# Fitting a helical minibinder to human Mucin-6

This site on human Mucin-6 (MUC6) poses a problem of mixed chemistry. Its strands display valine, leucine, isoleucine and methionine among polar and charged side chains, and a helical binder must cover the greasy surface without stranding polar groups away from water. All structures and binding outcomes here are computed predictions, not laboratory measurements.

Target sequence: GHCSLEGGSFVTTFDARPYRFHGTCTYILLQSPQLPEDGALMAVYDKSGVSHSETSLVAVVYLSRQDKIVISQDEVVTNNGEAKWLPYKTRNITVFRQTSTHLQMATSFGLELVVQLRPIFQAYVTVGPQFRGQTRGLCGNFNGDTTDDFTTSMGIAEGTASLFVDSWRAGNCPAALERETDPCS

Starting binder, 89 residues: DTLRKLARVLYWIAVVLMWEAERAFEAGNFEEAFRLAEEAGELIEYAIKLAEEAIKEGDTDPETEELLKEAEKLAKEVERFIAKVAEEL

The predicted pose of the binder on its target:
Amino acid sequence: GHCSLEGGSFVTTFDARPYRFHGTCTYILLQSPQLPEDGALMAVYDKSGVSHSETSLVAVVYLSRQDKIVISQDEVVTNNGEAKWLPYKTRNITVFRQTSTHLQMATSFGLELVVQLRPIFQAYVTVGPQFRGQTRGLCGNFNGDTTDDFTTSMGIAEGTASLFVDSWRAGNCPAALERETDPCS
Amino acid sequence: DTLRKLARVLYWIAVVLMWEAERAFEAGNFEEAFRLAEEAGELIEYAIKLAEEAIKEGDTDPETEELLKEAEKLAKEVERFIAKVAEEL
């Protein structure tokens, strides 16, 4: 399964449903019982445009009981608040420079993250087949059906991306113009 | 610039830790909620110091002052949460 976070806050779910949103918050991309130690993958978005309320990806966070890994747009990788020299390895996770412009986080539990640092900060999430039907968050539920990929954190299938995305906020976030465009294809 | 960037990373980690702490509290795991909130508080205080240092060293980017305001707000929320959790311990 593949989920992508590309420029201008565009997302494509594991079921290939594309959408766009505008928000300045930390959002849950992926939760699953397949991630050890209550793991979750999160994305941080912030303002990026000089006009209108454009937002873009500024960091990706992998959070579990043992690790709090942040990969930021300024090419700094931290774990638990400490900057790390790459390649960086824990028991189950390796973060390394894949190319001059890409970093990769590889795991033993079927999650892979590739982060494009330049020219635009983008992220590509890959999960193994064991995740099928067992994911939640902005990347959707990976059940082969796009009609319910906009399932909120309360389990409600919504017809619009804005309500779905808003439900996946993690923490208190600054006010933003989160409803100024509908998703379109 | 470097100080602002590190402060922002610490702020993001603190936000995530508080999200976890709130989930632990809702599940009745009060010792874990307390531990997570204390860790968040330590990181946010460090983020505040870094943002203040950046401004002191001449960082005039409006993002730095916005971060400081956000971090101070979160620090107060963390303190209130810790007090709430402590009542359950």
């Amino acid at each position: 399964g593949h989920c992508s976070l590309e420029g201008g806050s565009f997302v494509t779910t594991f079921d290939a449903r594309p959408y766009r949103f505008h928000g300045t918050c930390t959002y849950i991309l992926l939760q699953s019982p397949q991630l050890p130690e209550d793991g979750a993958l999160m994305a941080v978005y912030d303002k990026s445009g000089v006009s209108h309320s454009e937002t873009s990806l500024v960091a990706v966070v992998y959070l579990s009981r043992q690790d709090k890994i942040v990969i930021s747009q300024d090419e700094v990788v931290t774990n638990n608040g400490e900057a790390k020299w790459l390649p960086y390895k824990t028991r189950n996770i390796t973060v390394f420079r894949q190319t001059s412009t890409h970093l990769q986080m590889a795991t033993s539990f079927g999650l892979e993250l590739v982060v494009q640092l330049r020219p635009i900060f983008q992220a590509y999430v890959t999960v193994g087949p064991q995740f099928r039907g067992q994911t939640r968050g902005l990347c959707g539920n990976f059940n082969g059906d796009t009609t319910d990929d906009f399932t909120t954190s309360m389990g409600i299938a919504e017809g619009t991306a804005s309500l779905f995305v808003d439900s996946w906020r993690a923490g208190n976030c600054p006010a933003a113009l989160e409803r100024e465009t509908d998703p379109c294809s | 610039d470097t100080l602002r960037k590190l402060a922002r990373v610490l702020y993001w980690i603190a936000v995530v830790l508080m999200w976890e702490a709130e989930r632990a509290f809702e599940a009745g795991n009060f010792e874990e909620a307390f531990r997570l909130a204390e860790e968040a508080g330590e990181l946010i205080e460090y983020a505040i110091k870094l943002a203040e240092e950046a401004i002191k060293e001449g960082d005039t980017d409006p993002e730095t002052e916005e971060l400081l305001k956000e971090a101070e707000k979160l620090a107060k929320e963390v303190e209130r949460f810790i007090a709430k959790v402590a009542e359950e311990l």

Each design is made from, and compared with, the best so far, called the reference.

## 1. Position 13

Q: The binder's I13, in helix 1, rests against target V70. What follows from I to L at position 13?

A: Computed binding goes up sharply, and this design becomes the reference. L13 keeps target V70 and also reaches target K68, which now meets binder E39 as well. Leucine branches farther from the backbone than isoleucine, which probably places its methyl groups better against the lysine's hydrocarbon stem.

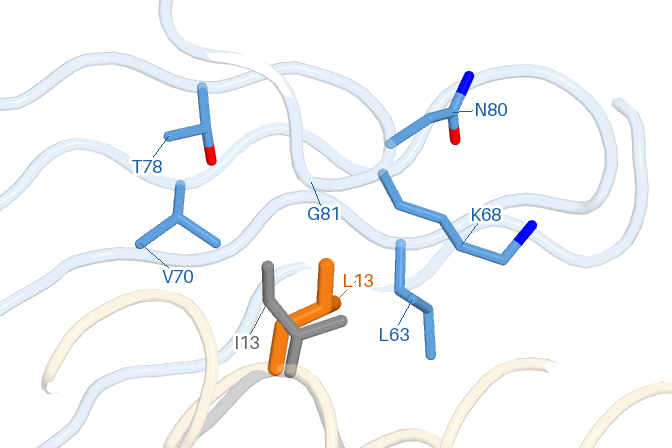
I to L at position 13, with the old side chain gray, the new one orange, and target residues including K68 and V70 blue. The close-ups each come from a single predicted structure, whose polar contacts are dashed; only those that persist from model to model count as bonds in the text.

## 2. Position 9

Q: One helical turn away, binder V9 sits among target V70, V76 and T78. What does V to L at position 9 do?

A: The design is predicted to bind far worse, so valine stays. L9 keeps those neighbors and adds target S72, but binder E20 loses target L63. The longer side chain may prop the helix out of position.

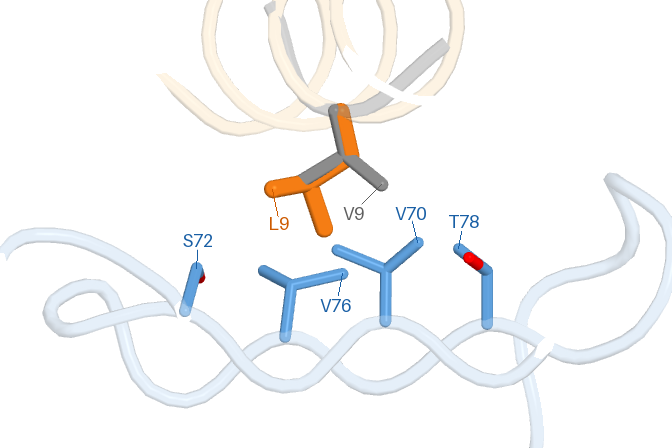
V to L at position 9, beside target V70, S72, V76 and T78.

## 3. Position 9 again

Q: In that same cluster of target V70, V76 and T78, how does V to T at position 9 fare?

A: It is expected to hurt greatly and is dropped. T9 loses target V76, and binder W19 and E20 leave target I28 and L63, while new contacts form at target G171 and P174. Threonine has nearly valine's shape but trades a methyl for a hydroxyl, suggesting that this spot needs nonpolar character as well as modest size.

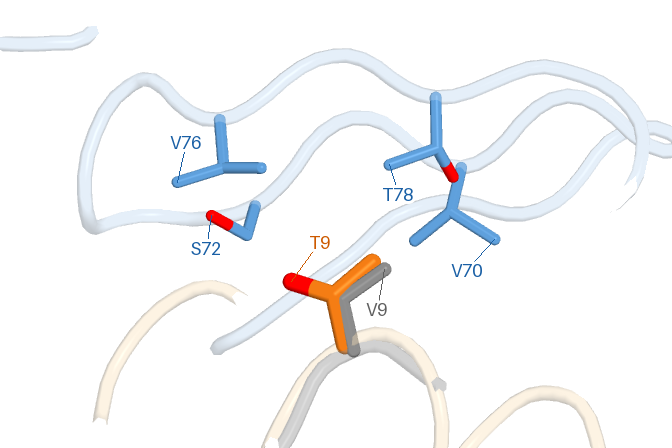
V to T at position 9, with target V70, S72, V76 and T78.

## 4. Position 70

Q: Binder E70, in helix 3, has no lasting partner on the target. What comes of E to R at position 70?

A: Computed binding is essentially unchanged, and the reference stands. R70 forms a salt bridge with target D46, while binder W12 loses target A59 and binder E39 loses target K68. Those losses may cancel the gain, or the charge pair may barely repay the cost of displacing water.

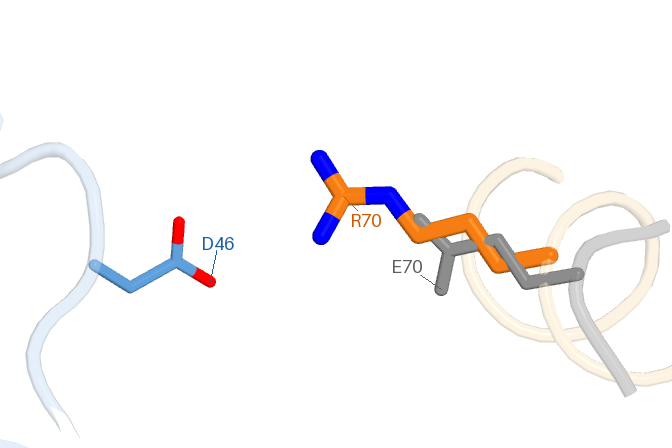
E to R at position 70, with target D46.

## 5. Position 46

Q: Binder Y46, in helix 2, grazes target G81. What happens with Y to F at position 46?

A: This is a poorer predicted binder, so tyrosine stays. F46 still grazes G81, but binder W19 and E20 lose target I28 and L63. The missing hydroxyl may suit a partly exposed position, though the local contact does not explain the result.

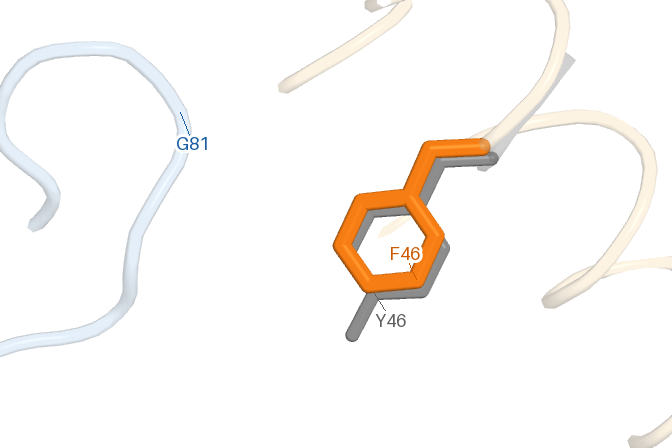
Y to F at position 46, with target G81.

## 6. Position 15

Q: In helix 1, binder V15 brushes A170 in a target loop. What about V to S at position 15?

A: The edit is expected to help slightly and joins the reference. S15 makes no persistent target contact, and binder E20 loses target L63, so contacts do not account for the gain. A small polar group may be more comfortable at this rim than a poorly buried valine.

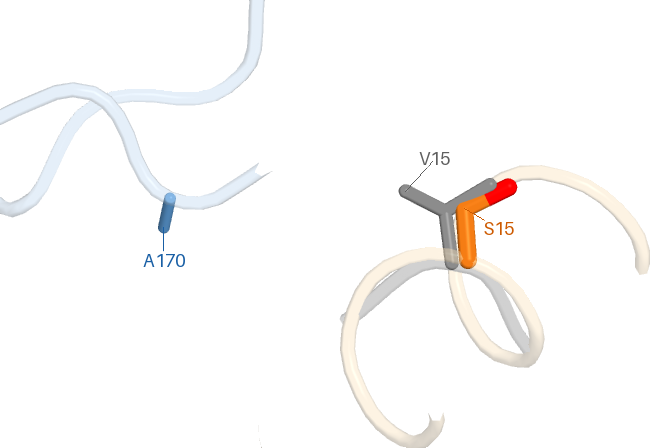
V to S at position 15, with target A170.

## 7. Positions 2, 6 and 70

Q: Early in helix 1, binder L6 skims target V76, T78 and A83, while binder T2 and E70 have no regular partners. What follows from T to R at position 2, L to I at position 6 and E to K at position 70?

A: Predicted binding holds level, and none is kept. R2 and I6 only brush target V76 and A83, and K70 stays free. Binder R8 gains a salt bridge with target D74, perhaps too exposed to contribute much.

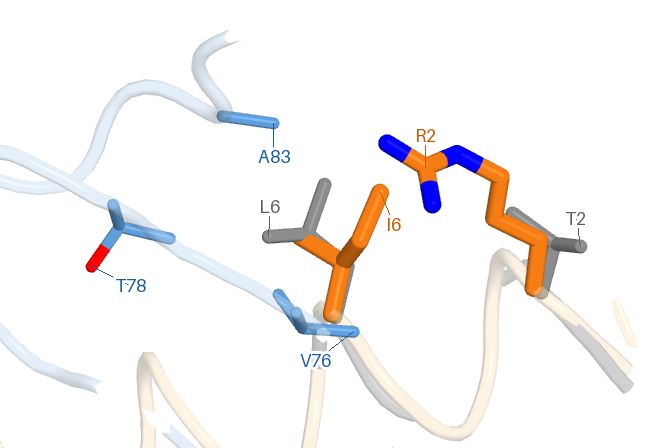
T to R at position 2 and L to I at position 6, with target V76, T78 and A83.

## 8. Positions 2, 6 and 63

Q: Binder E63, in helix 3, also lacks a target partner. What if E to Q at position 63 accompanies T to R at position 2 and L to I at position 6?

A: The design is predicted to bind about as well as the reference, which remains. R2 and I6 again skim target V76 and A83, and Q63 finds no partner. Binder W19 gains target R169 as binder V16 loses target L63. These edits seem too peripheral to matter much.

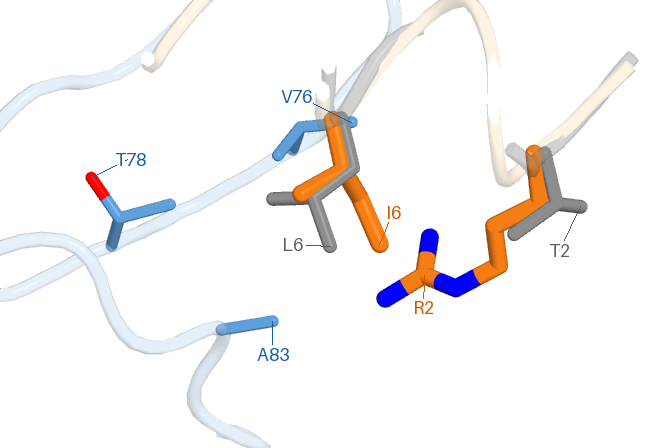
Target V76, T78 and A83 beside T to R at position 2 and L to I at position 6.

## 9. Positions 15 and 24

Q: Neither S15 nor A24 in the binder's first helix engages the target consistently. How do S to V at position 15 and A to Y at position 24 fare?

A: Computed binding hardly moves, and both are set aside. V15 grazes target G171 and N172, and Y24 hydrogen bonds to target D38. Binder W19 adds contact with target M42 and a hydrogen bond to the backbone of target R169. The new bonds may merely replace bonds to water, or offset a small cost of valine.

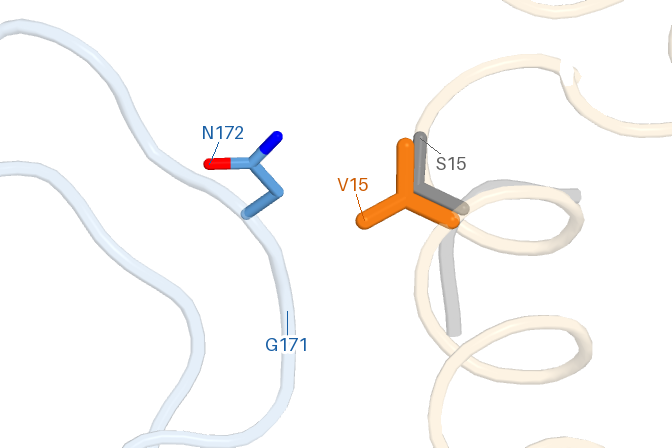
S to V at position 15, with target G171 and N172.

## 10. Positions 11 and 15

Q: Binder Y11, like S15, lies in helix 1 without a stable target contact. What results from Y to W at position 11 with S to V at position 15?

A: The pair is predicted to weaken binding and is discarded. W11 finds no partner, V15 brushes target G171, and binder E20 regains target L63. Adding greasy surface without burying it may be the cost, but neither edit can be blamed alone.

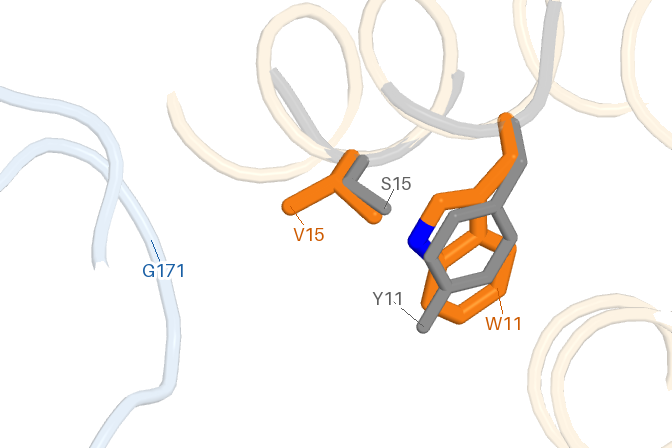
Y to W at position 11 and S to V at position 15, with target G171.

## 11. Positions 15 and 49

Q: Binder K49, in helix 2, is as unengaged as S15. What about S to V at position 15 with K to E at position 49?

A: There is no appreciable change in computed binding, so the reference holds. V15 lightly meets target A170, E49 stays free, and binder W19 and E20 pick up target R169 and L63. Any preference for serine is apparently small enough to be masked.

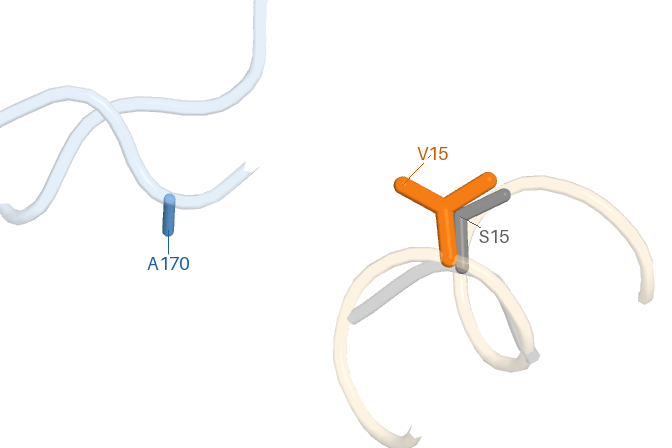
S to V at position 15, with target A170.

## 12. Positions 23 and 46

Q: Binder R23, in helix 1, has no settled target contact, and binder Y46 grazes target G81. What follows from R to L at position 23 and Y to T at position 46?

A: The design is predicted to bind slightly better and becomes the reference. Neither new residue holds onto the target, so contacts leave the gain unexplained, and the credit belongs to the pair. Threonine, unlike phenylalanine, retains a hydroxyl, consistent with a polar preference at position 46.

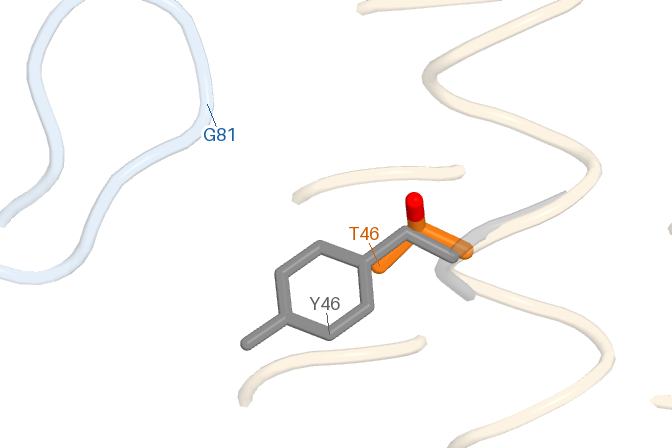
Y to T at position 46, with target G81.

## 13. Positions 15, 23 and 46

Q: Binder S15, L23 and T46 all lack steady target partners. What happens with S to V at position 15, L to Y at position 23 and T to Y at position 46?

A: Computed binding goes down, and the edits are dropped. V15 skims target G171 and N172, Y46 skims target G81, and Y23 stays free. Target K68 loses both its contact with binder L13 and its salt bridge with binder E39, a plausible source of the decline.

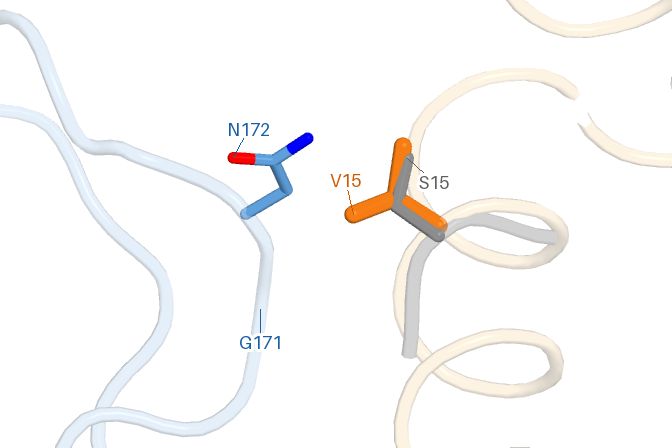
Target G171 and N172 beside S to V at position 15.

## 14. Positions 15 and 46

Q: Binder L23 now stays, and only the unengaged S15 and T46 change. How do S to V at position 15 and T to Y at position 46 fare?

A: Together they are expected to hurt, and the reference is retained. V15 brushes target A170 and Y46 brushes target G81, contacts that explain little. A decline thus occurs without tyrosine at position 23, suggesting that the small polar pair suits these edges better.

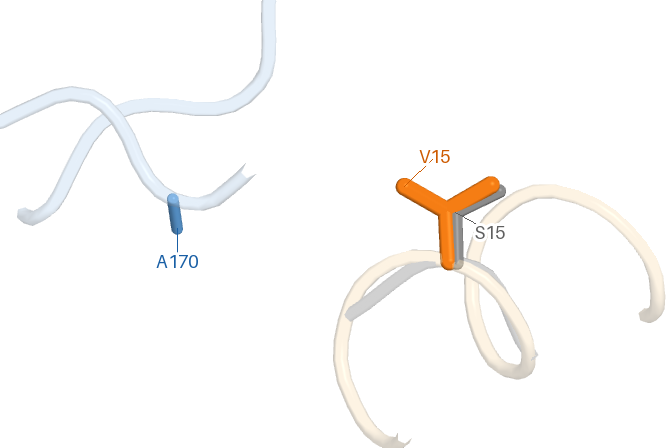
Target A170 beside S to V at position 15.

## What this target wants

The best design overall is design 12, predicted to bind far better than the start. It carries I to L at position 13, V to S at position 15, R to L at position 23 and Y to T at position 46.

Final binder: DTLRKLARVLYWLASVLMWEAELAFEAGNFEEAFRLAEEAGELIETAIKLAEEAIKEGDTDPETEELLKEAEKLAKEVERFIAKVAEEL

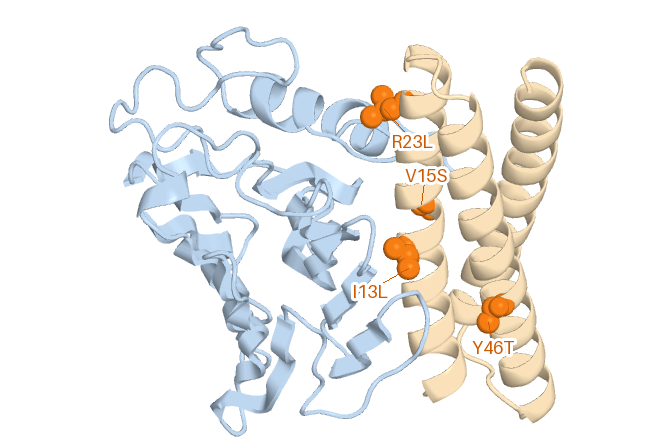
The final complex, with the target pale blue, the binder pale orange, and side chains that differ from the start as orange spheres.

The predictions favor a largely nonpolar face on helix 1. Binder V9 fits among target V70, V76 and T78, and binder W12 covers target V44, V58 and A59. Binder V16 meets target T26 and M42, while binder W19 spans target I28, A170 and G171. Binder K5 and L10 add contacts with target D74 and G81. Of these positions only 9 is varied, and it prefers compact, nonpolar valine to longer leucine or polar threonine.

Around target K68, the predictions favor hydrocarbon from binder L13 and L17 together with a negative charge from binder E39. Leucine at position 13 gives the only large computed gain. At binder positions 15 and 46, they lean more gently toward small hydroxyl-bearing side chains.

The computed results argue against disturbing position 9, loosening the contacts around target K68, or adding greasy bulk that stays unburied. Extra salt bridges and hydrogen bonds at the periphery bring no net predicted gain in these designs.